The target is a phosphoesterase from Ruminococcus: MRIIAMSDSHGNAYALKKIFERTKDTGDIFVHLGDGQRELDLMRAEYPSLEIHHVAGNCDYGSVSPNFEVIPCGDTKILITHGHIYGINYGRETLRCTAQNFGCKVALFGHTHCRYEGYEDGVYLMNPGSCSCPRDFNKPSYGFVDITPNGIITNIVDLD

The starting binder is a nanobody, numbered sequentially along its chain: EVQLQASGGGFVQPGGSLRLSCAASGAISSSYFMGWFRQAPGKEREFVSAIINYEITQHYYADSVKGRFTISRDNSKNTVYLQMNSLRAEDTATYYCAWLDLGSGGDDYDYWGQGTQVTVSS

Structure prediction before any mutation:
């Protein structure tokens, strides 16, 4: 099972379009981690058969999306959130604890516009970076999570 | 704009107690993140505890302080407390608070209050 993760598109529908066109035939679940509701809604209309999840970011005013979601993925669960409510700019500890409390093996977050991959106390943590306006001097990016019988693999990919 | 003031540090014997306060000035909604962090000389800053109120209130503790420290908020005063019991020498550090107003949305920023010194020694 492959989860495609994108975040912090901040009005850049073209960036989202590139990700969906590249991954529509290989991704099983598509998640947008916040700060991009309007352009994601355009992608929902263009790709109506895809399973697309959205969590609200701090800039997604009036969104009906939840602040976090737990998604069943095979024999595991993933937590998705924008991360701002967990103070992600100060560290990842509250996010990691929340994932553990829900029995999630993976926690996906955004908000910082900076890529991150790590494994902390039984939880894989990933921020795919911003697909539009990164703040870590990297190129715009997205990520994916592969859940296989042999384990969980995270990857972050430059958006060309 | 939020201004943060941490207070309540001091010198205490092992096994003793202290209560730290973090007061925020300015307009604060009912939705917030507040965290306590500490840094001992020559060590990296580490997470101690957090309280998050967003739809519901949730409390978080580092493993090293679970069962000894309690985080709480006085809803009438925009003040968050850290009750520290059964203090140990390894709790000696400068303690910092961080506070985010989650109700307004918009820009985020890192903001640290001034630290308060806690010294646990016989």
């Amino acid at each position: 099972m492959r989860i495609i993760a994108m975040s912090d598109s901040h009005g850049n529908a073209y960036a989202l379009k590139k990700i969906f066109e590249r991954t529509k035939d290989t991704g099983d679940i598509f998640v947008h981690l916040g700060d991009g509701q309007r352009e994601l809604d355009l992608m929902r209309a263009e790709y109506p058969s895809l399973e697309i999840h959205h969590v609200a970011g701090n800039c997604d005013y009036g969104s009906v999306s939840p602040n976090f979601e737990v998604i069943p993925c095979g024999d595991t669960k993933i937590l998705i959130t924008h991360g701002h409510i967990y103070g992600i700019n100060y560290g990842r500890e509250t996010l990691r604890c929340t994932a553990q409390n829900f029995g999630c093996k993976v926690a996906l977050f955004g908000h910082t516009h900076c890529r991150y991959e790590g494994y902390e106390d039984g939880v894989y943590l990933m921020n795919p970076g911003s697909c539009s306006c990164p703040r870590d001097f990297n190129k715009p990016s997205y990520g994916f999570v592969d859940i296989t019988p042999n384990g969980i693999i995270t990857n972050i990919v430059d958006l060309d | 704009e939020v201004q943060l003031q941490a207070s309540g540090g001091g010198f205490v014997q092992p096994g003793g107690s202290l209560r730290l306060s973090c007061a925020a000035s300015g307009a604060i909604s009912s939705s917030y993140f507040m965290g306590w962090f500490r840094q001992a000389p020559g060590k990296e800053r580490e997470f101690v505890s957090a309280i998050i109120n967003y739809e519901i209130t949730q409390h978080y503790y580092a493993d090293s302080v679970k069962g000894r420290f309690t985080i709480s908020r006085d809803n009438s005063k925009n003040t968050v407390y850290l009750q520290m019991n059964s203090l140990r020498a390894e709790d000696t550090a400068t303690y910092y608070c961080a506070w985010l107003d989650l109700g307004s949305g918009g820009d985020d920023y890192d903001y640290w209050g001034q630290g308060t010194q806690v010294t646990v020694s016989s």

All structures and binding outcomes here come from prediction, not from measurement.

We begin with Y54L+S104Y+D110R. In the binder, CDR2 residue Tyr54 rests against target Asn67 and Ile85, while in CDR3, Ser104 grazes target Tyr61 and Asp110 lies against Asn89 and Tyr90. The binder bearing these replacements is predicted to stick worse than the starting design, which remains our working design. The mutant cannot be placed reliably on the target. Losing a ring at 54 or reversing the charge at 110 could be responsible, but the effects cannot be separated.

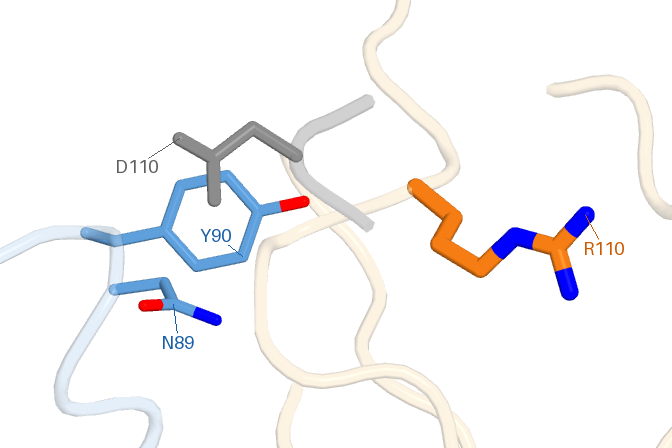
D110R is overlaid on the earlier pose near target Asn89 and Tyr90, with the old side chain gray, the new one orange and target residues blue. Throughout, dashed lines are the polar contacts of just the one model drawn; only those that persist from model to model count as bonds in the text.

In M34S+I56K+G106A, binder Met34 and Ile56 have no lasting target contact, but the Gly106 backbone hydrogen-bonds to target Asn58 and Tyr61. What this mutant does to predicted binding is reduce it sharply, and no dependable pose emerges. Glycine allows backbone angles that alanine disfavors, and Met34 probably supports the nanobody's core, so either loss could distort the binding surface.

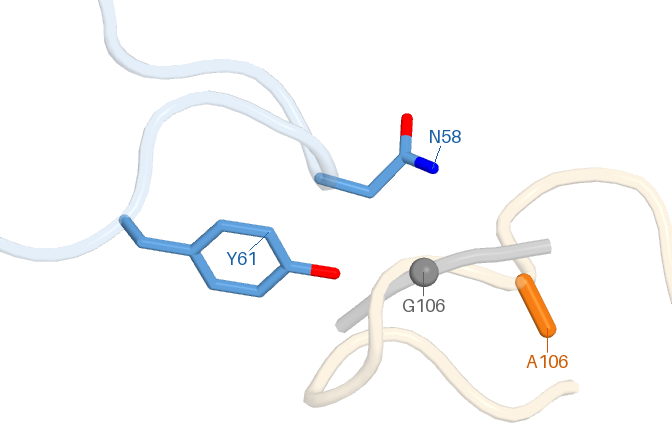
G106A is overlaid on the earlier pose beside target Asn58 and Tyr61.

A98I enlarges a residue at the base of CDR3 that touches Tyr90, on a target helix. If it is made, binding is likely to be comparable, so the working design keeps alanine. Ile98 still meets Tyr90. Binder Tyr32 and Ile52 gain contacts with target Ile85 and Thr94, but CDR3 loses others, including the Tyr111 backbone hydrogen bond to Tyr90, and binder Asp63 approaches the like-charged target Asp121. Gains and losses seem to cancel.

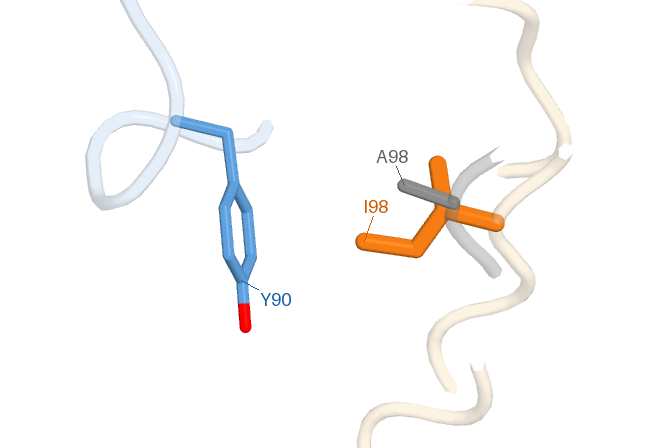
A98I is shown with target Tyr90.

F33L+Y54W+G106L alters all three CDRs. Binder Phe33 sits against target Tyr86, Gly87 and Tyr90, Tyr54 against Asn67 and Ile85, and Gly106 bonds to Asn58 and Tyr61. This binder is expected to stick far worse than the working design. Its placement is uncertain, but a lost ring at 33, an oversized one at 54 and a crowded turn at 106 are all plausible causes.

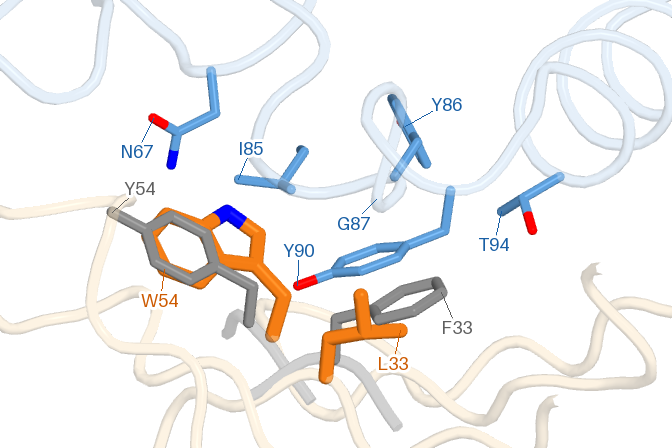
F33L and Y54W appear with target Asn67, Ile85, Tyr86, Gly87, Tyr90 and Thr94.

L102V shortens a CDR3 side chain that leans on target Ile85. Its computed effect is to reduce binding, and no convincing pose is found. Valine has less reach than leucine and branches nearer the backbone, which may suit the loop poorly with its present neighbors.

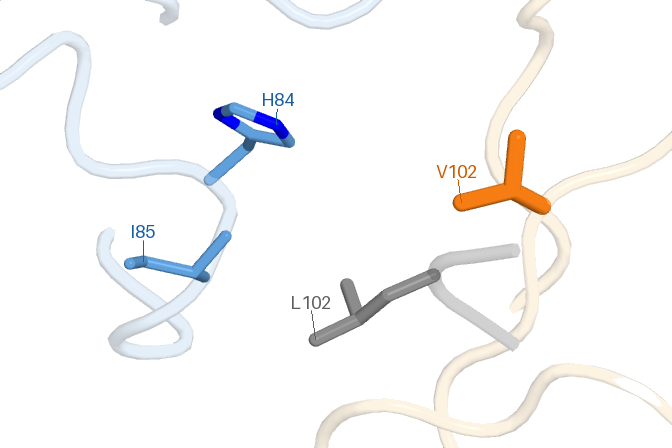
L102V is shown beside target His84 and Ile85.

D101G+G105L+G106A moves glycine around within CDR3. Binder Asp101 has no regular partner, Gly105 brushes target Asn58 and Tyr61, and Gly106 hydrogen-bonds to both. With these replacements, binding is likely to be poorer than the working design's. The new contacts are unresolved, though we can note that every mutant lacking Gly106 has lost ground, consistent with a need for its backbone shape.

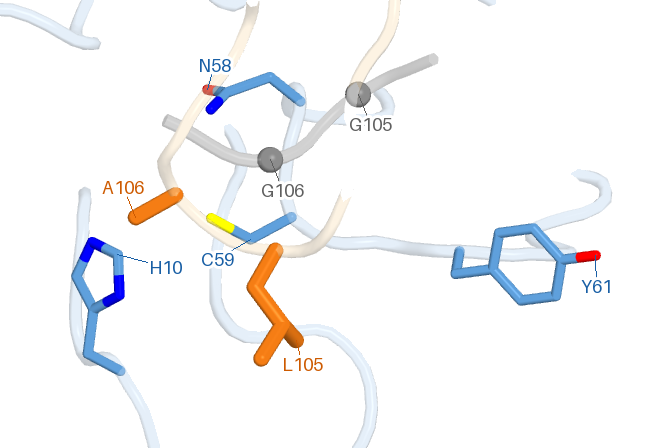
G106A and G105L appear with target His10, Asn58, Cys59 and Tyr61.

F33H+D110S+Y111N changes binder residues around target Tyr90. Phe33 and Asp110 lie against it, and Tyr111 bonds to it through the backbone. The resulting binder is predicted to stick much worse than the working design, and it has no settled pose. Histidine is smaller and more polar than phenylalanine, and serine lacks aspartate's charge, so the surface that receives Tyr90 may be disrupted from several sides.

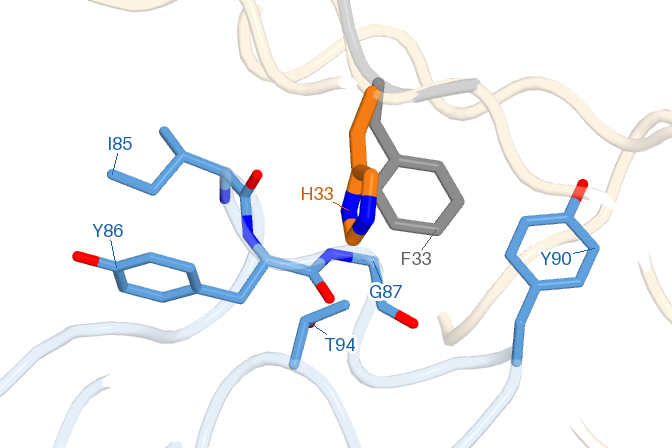
F33H is overlaid on the earlier pose among target Ile85, Tyr86, Gly87, Tyr90 and Thr94.

F33Q+G105Q+D110A replaces the binder's ring against target Tyr86, Gly87 and Tyr90, its glycine near Asn58 and Tyr61, and its acid beside Asn89. What this does to modelled binding is reduce it greatly. There is no trustworthy pose to inspect, but flexible, polar glutamine is probably a poor substitute for a flat hydrophobic ring. The loss of Asp110 may matter as much.

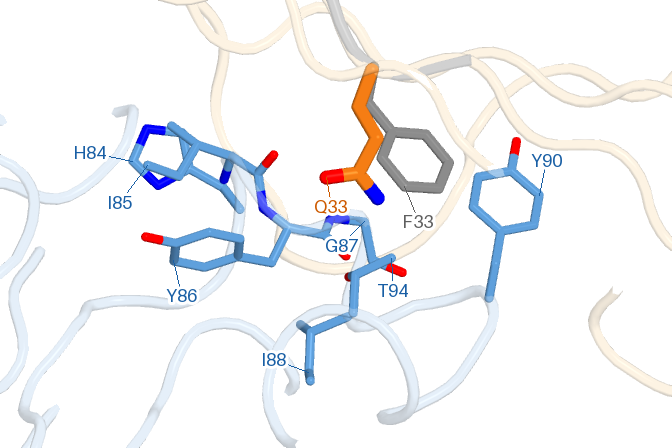
F33Q is overlaid on the earlier pose with target His84 through Ile88, Tyr90 and Thr94.

D101N+L102V+G105Y stays within CDR3, where Asp101 has no stable contact, Leu102 meets target Ile85, and Gly105 skims Asn58 and Tyr61. If these replacements are made, binding is likely to be better, and the mutant becomes the working design. Asn101 now touches target His84, while Val102 and Tyr105 hold no consistent contact. Binder Tyr32 reaches target Ile85, Ile52 reaches Thr94, and Tyr54 hydrogen-bonds to the Asn67 backbone, although some CDR3 contacts with Asn89 and Tyr90 disappear. Since L102V alone is unfavorable, its companions apparently outweigh its cost or change how valine fits.

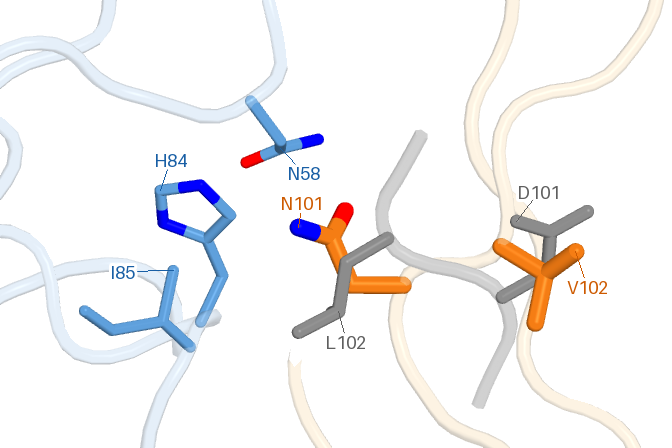
L102V and D101N are shown with target Asn58, His84 and Ile85.

E55N removes a negative charge from a CDR2 position with no persistent target contact. The binder bearing it is predicted to stick better than the working design, so it is carried forward. Asn55 finds no partner either, and contacts do not explain the gain. A change in overall charge or loop shape is possible.

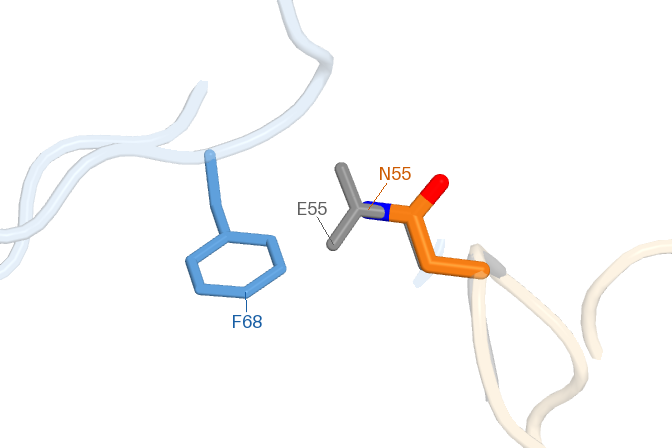
E55N is shown with target Phe68.

In I28T+L100K+Y109R, binder Leu100 presses on target Tyr90, whereas Ile28 in CDR1 and Tyr109 in CDR3 have no steady partners. The mutant's effect on computed binding is to improve it, and all three replacements join the working design. Lys100 only brushes target His84, Tyr90 and His111, but binder Phe33 and Ala98 regain contact with Tyr90. Binder Tyr54 trades its bond to the Asn67 backbone for another to the same residue and leaves target Phe68, while Tyr32 leaves Ile85. Repacking or added positive charge may help, though no single replacement can take the credit.

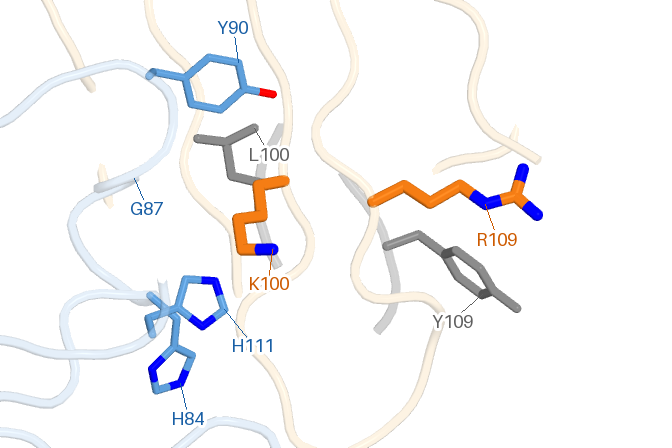
L100K and Y109R appear with target His84, Gly87, Tyr90 and His111.

Consider W99Y+Y105K+D108F. In the working design, the Trp99 backbone hydrogen-bonds to target Tyr90, Asp108 bonds to target Asn58, and Tyr105 has no fixed contact. If these changes are made, binding is likely to be far poorer. No reliable pose results. Phenylalanine cannot reproduce the aspartate's hydrogen bond, and a smaller ring at 99 may support CDR3 less well.

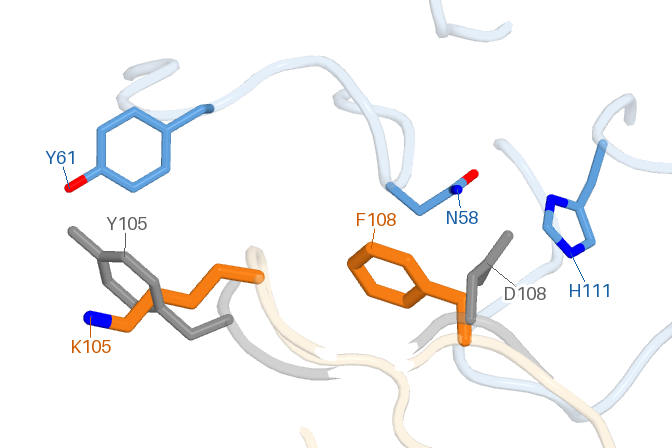
D108F and Y105K are overlaid on the earlier pose near target Asn58, Tyr61 and His111.

Y54F+V102L+R109A removes the hydroxyl from binder Tyr54, which bonds to target Asn67. It also lengthens Val102, by now nestled against target His84 and Ile85, and trims Arg109, which lacks a regular partner. This binder is expected to stick far worse than the working design, and its position is poorly defined. The lost hydrogen bond, altered loop packing and reduced positive charge are all candidates.

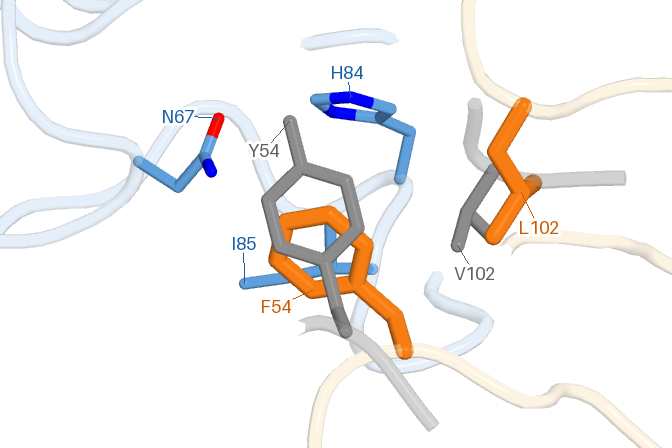
Y54F and V102L are shown with target Asn67, His84 and Ile85.

W99S+V102S+Y105W shrinks binder Trp99, whose backbone bonds to target Tyr90, and Val102, which meets His84 and Ile85, while enlarging the unengaged Tyr105. What it does to predicted binding is reduce it severely. Without a clear pose we can only infer that the serines remove hydrophobic bulk needed to shape CDR3 and cover Ile85.

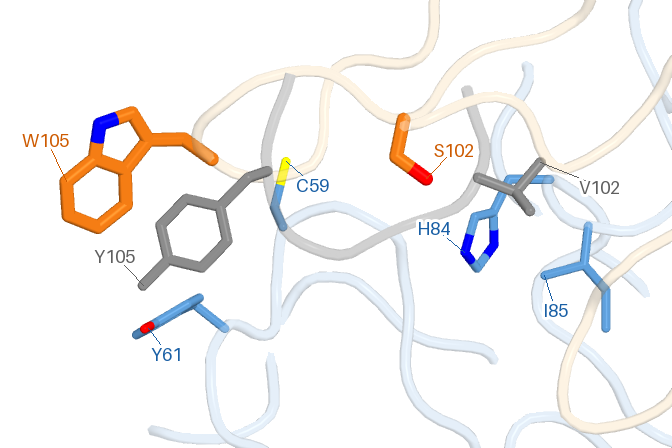
V102S and Y105W are overlaid on the earlier pose with target Cys59, Tyr61, His84 and Ile85.

Y54F+K100E+V102L again changes the binder residues facing target Asn67, His84 and Ile85, and reverses the charge of Lys100, which lightly touches His84, Tyr90 and His111. With these replacements, binding is likely to be much poorer than the working design's. Phe54 stays against Asn67 but loses the hydrogen bond and the Ile85 contact, and Leu102 keeps only Ile85. Glu100 gains a hydrogen bond to target His111, while binder Asp110 loses one to Asn89. The new bond apparently cannot repay these losses.

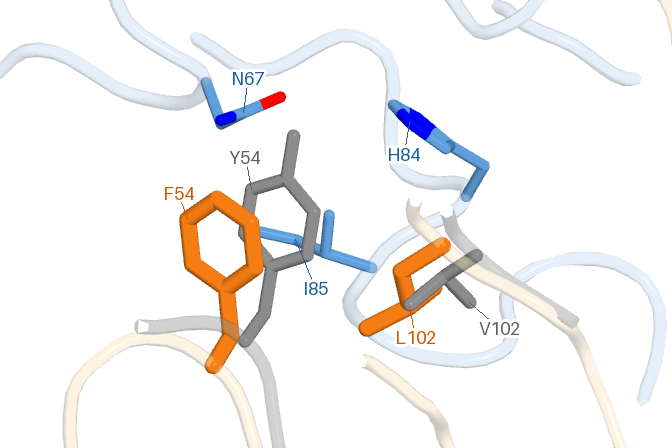
Y54F and V102L appear beside target Asn67, His84 and Ile85.

D110H replaces a CDR3 aspartate that hydrogen-bonds to target Asn89 and lies against both Asn89 and Tyr90. The binder bearing it is predicted to stick far worse than the working design, and it cannot be placed with confidence. Here the effect belongs to one position. A compact carboxylate probably accepts the bond from Asn89 in a way that a bulkier, mostly neutral ring cannot.

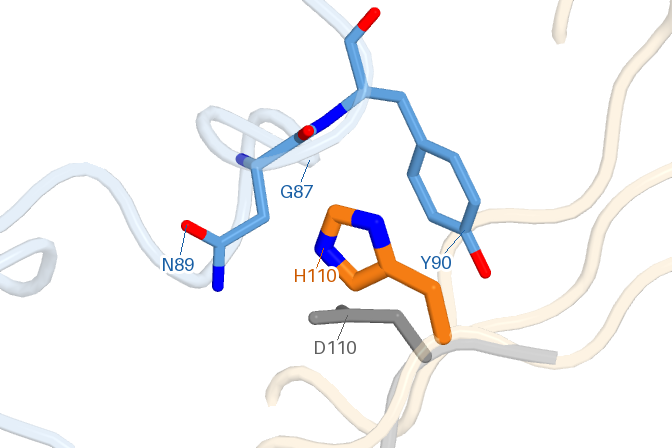
D110H is overlaid on the earlier pose near target Gly87, Asn89 and Tyr90.

S104A takes the hydroxyl from a CDR3 serine that only grazes target Tyr61. Its effect on modelled binding is a large reduction, with no well-defined pose. So faint a contact does not explain the result, but the hydroxyl may help hold the loop in shape.

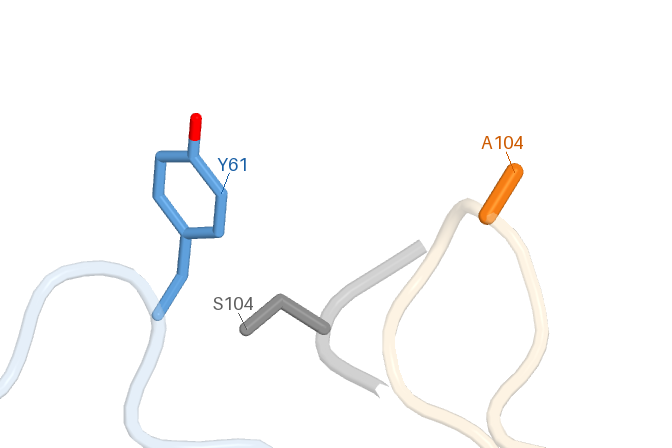
S104A is overlaid on the earlier pose beside target Tyr61.

The best design overall carries I28T+E55N+L100K+D101N+L102V+G105Y+Y109R. It has a confidently modelled interface and is predicted to bind far better than the starting nanobody.

Its sequence is: EVQLQASGGGFVQPGGSLRLSCAASGATSSSYFMGWFRQAPGKEREFVSAIINYNITQHYYADSVKGRFTISRDNSKNTVYLQMNSLRAEDTATYYCAWKNVGSYGDDRDYWGQGTQVTVSS

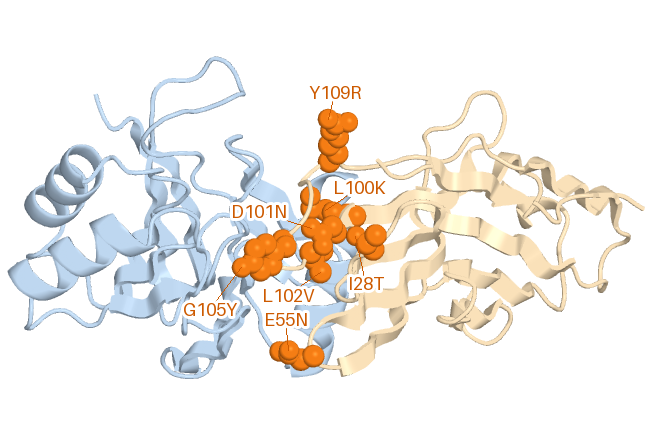
The whole final complex shows the target in pale blue and the binder in pale orange, with side chains that differ from the start as orange spheres.

The predictions favor a binder that surrounds target Tyr90 with the aromatic rings of Phe33, Phe37 and Trp112, backed by alanine at 98 (isoleucine is tolerated in the starting design) and backbone hydrogen bonds from Trp99 and Tyr111. Framework aromatics extend the interface along the target's helical surface, with Phe47 against Glu93 and Thr94, and Tyr60 against Thr94 and Cys97 while bonding to Thr98. These framework roles rest on modelled contacts alone.

Around that center, the predictions favor hydrophobic side chains on the target's loop, Ile52 against Tyr86 and Val102 against His84 and Ile85, although valine succeeds only alongside Asn101 and Tyr105. They also favor a polar partner for each nearby target asparagine: Tyr54 for Asn67, Asp108 for Asn58 and Asp110 for Asn89. Every retained step makes the binder less negative, though that does not prove charge is the cause.

The clearest things to avoid are histidine in place of binder Asp110 and alanine in place of Ser104, since each alone greatly weakens predicted binding. Replacing Phe33, Tyr54, Trp99, Gly106 or Asp108 is also disfavored, on the weaker evidence of combined replacements.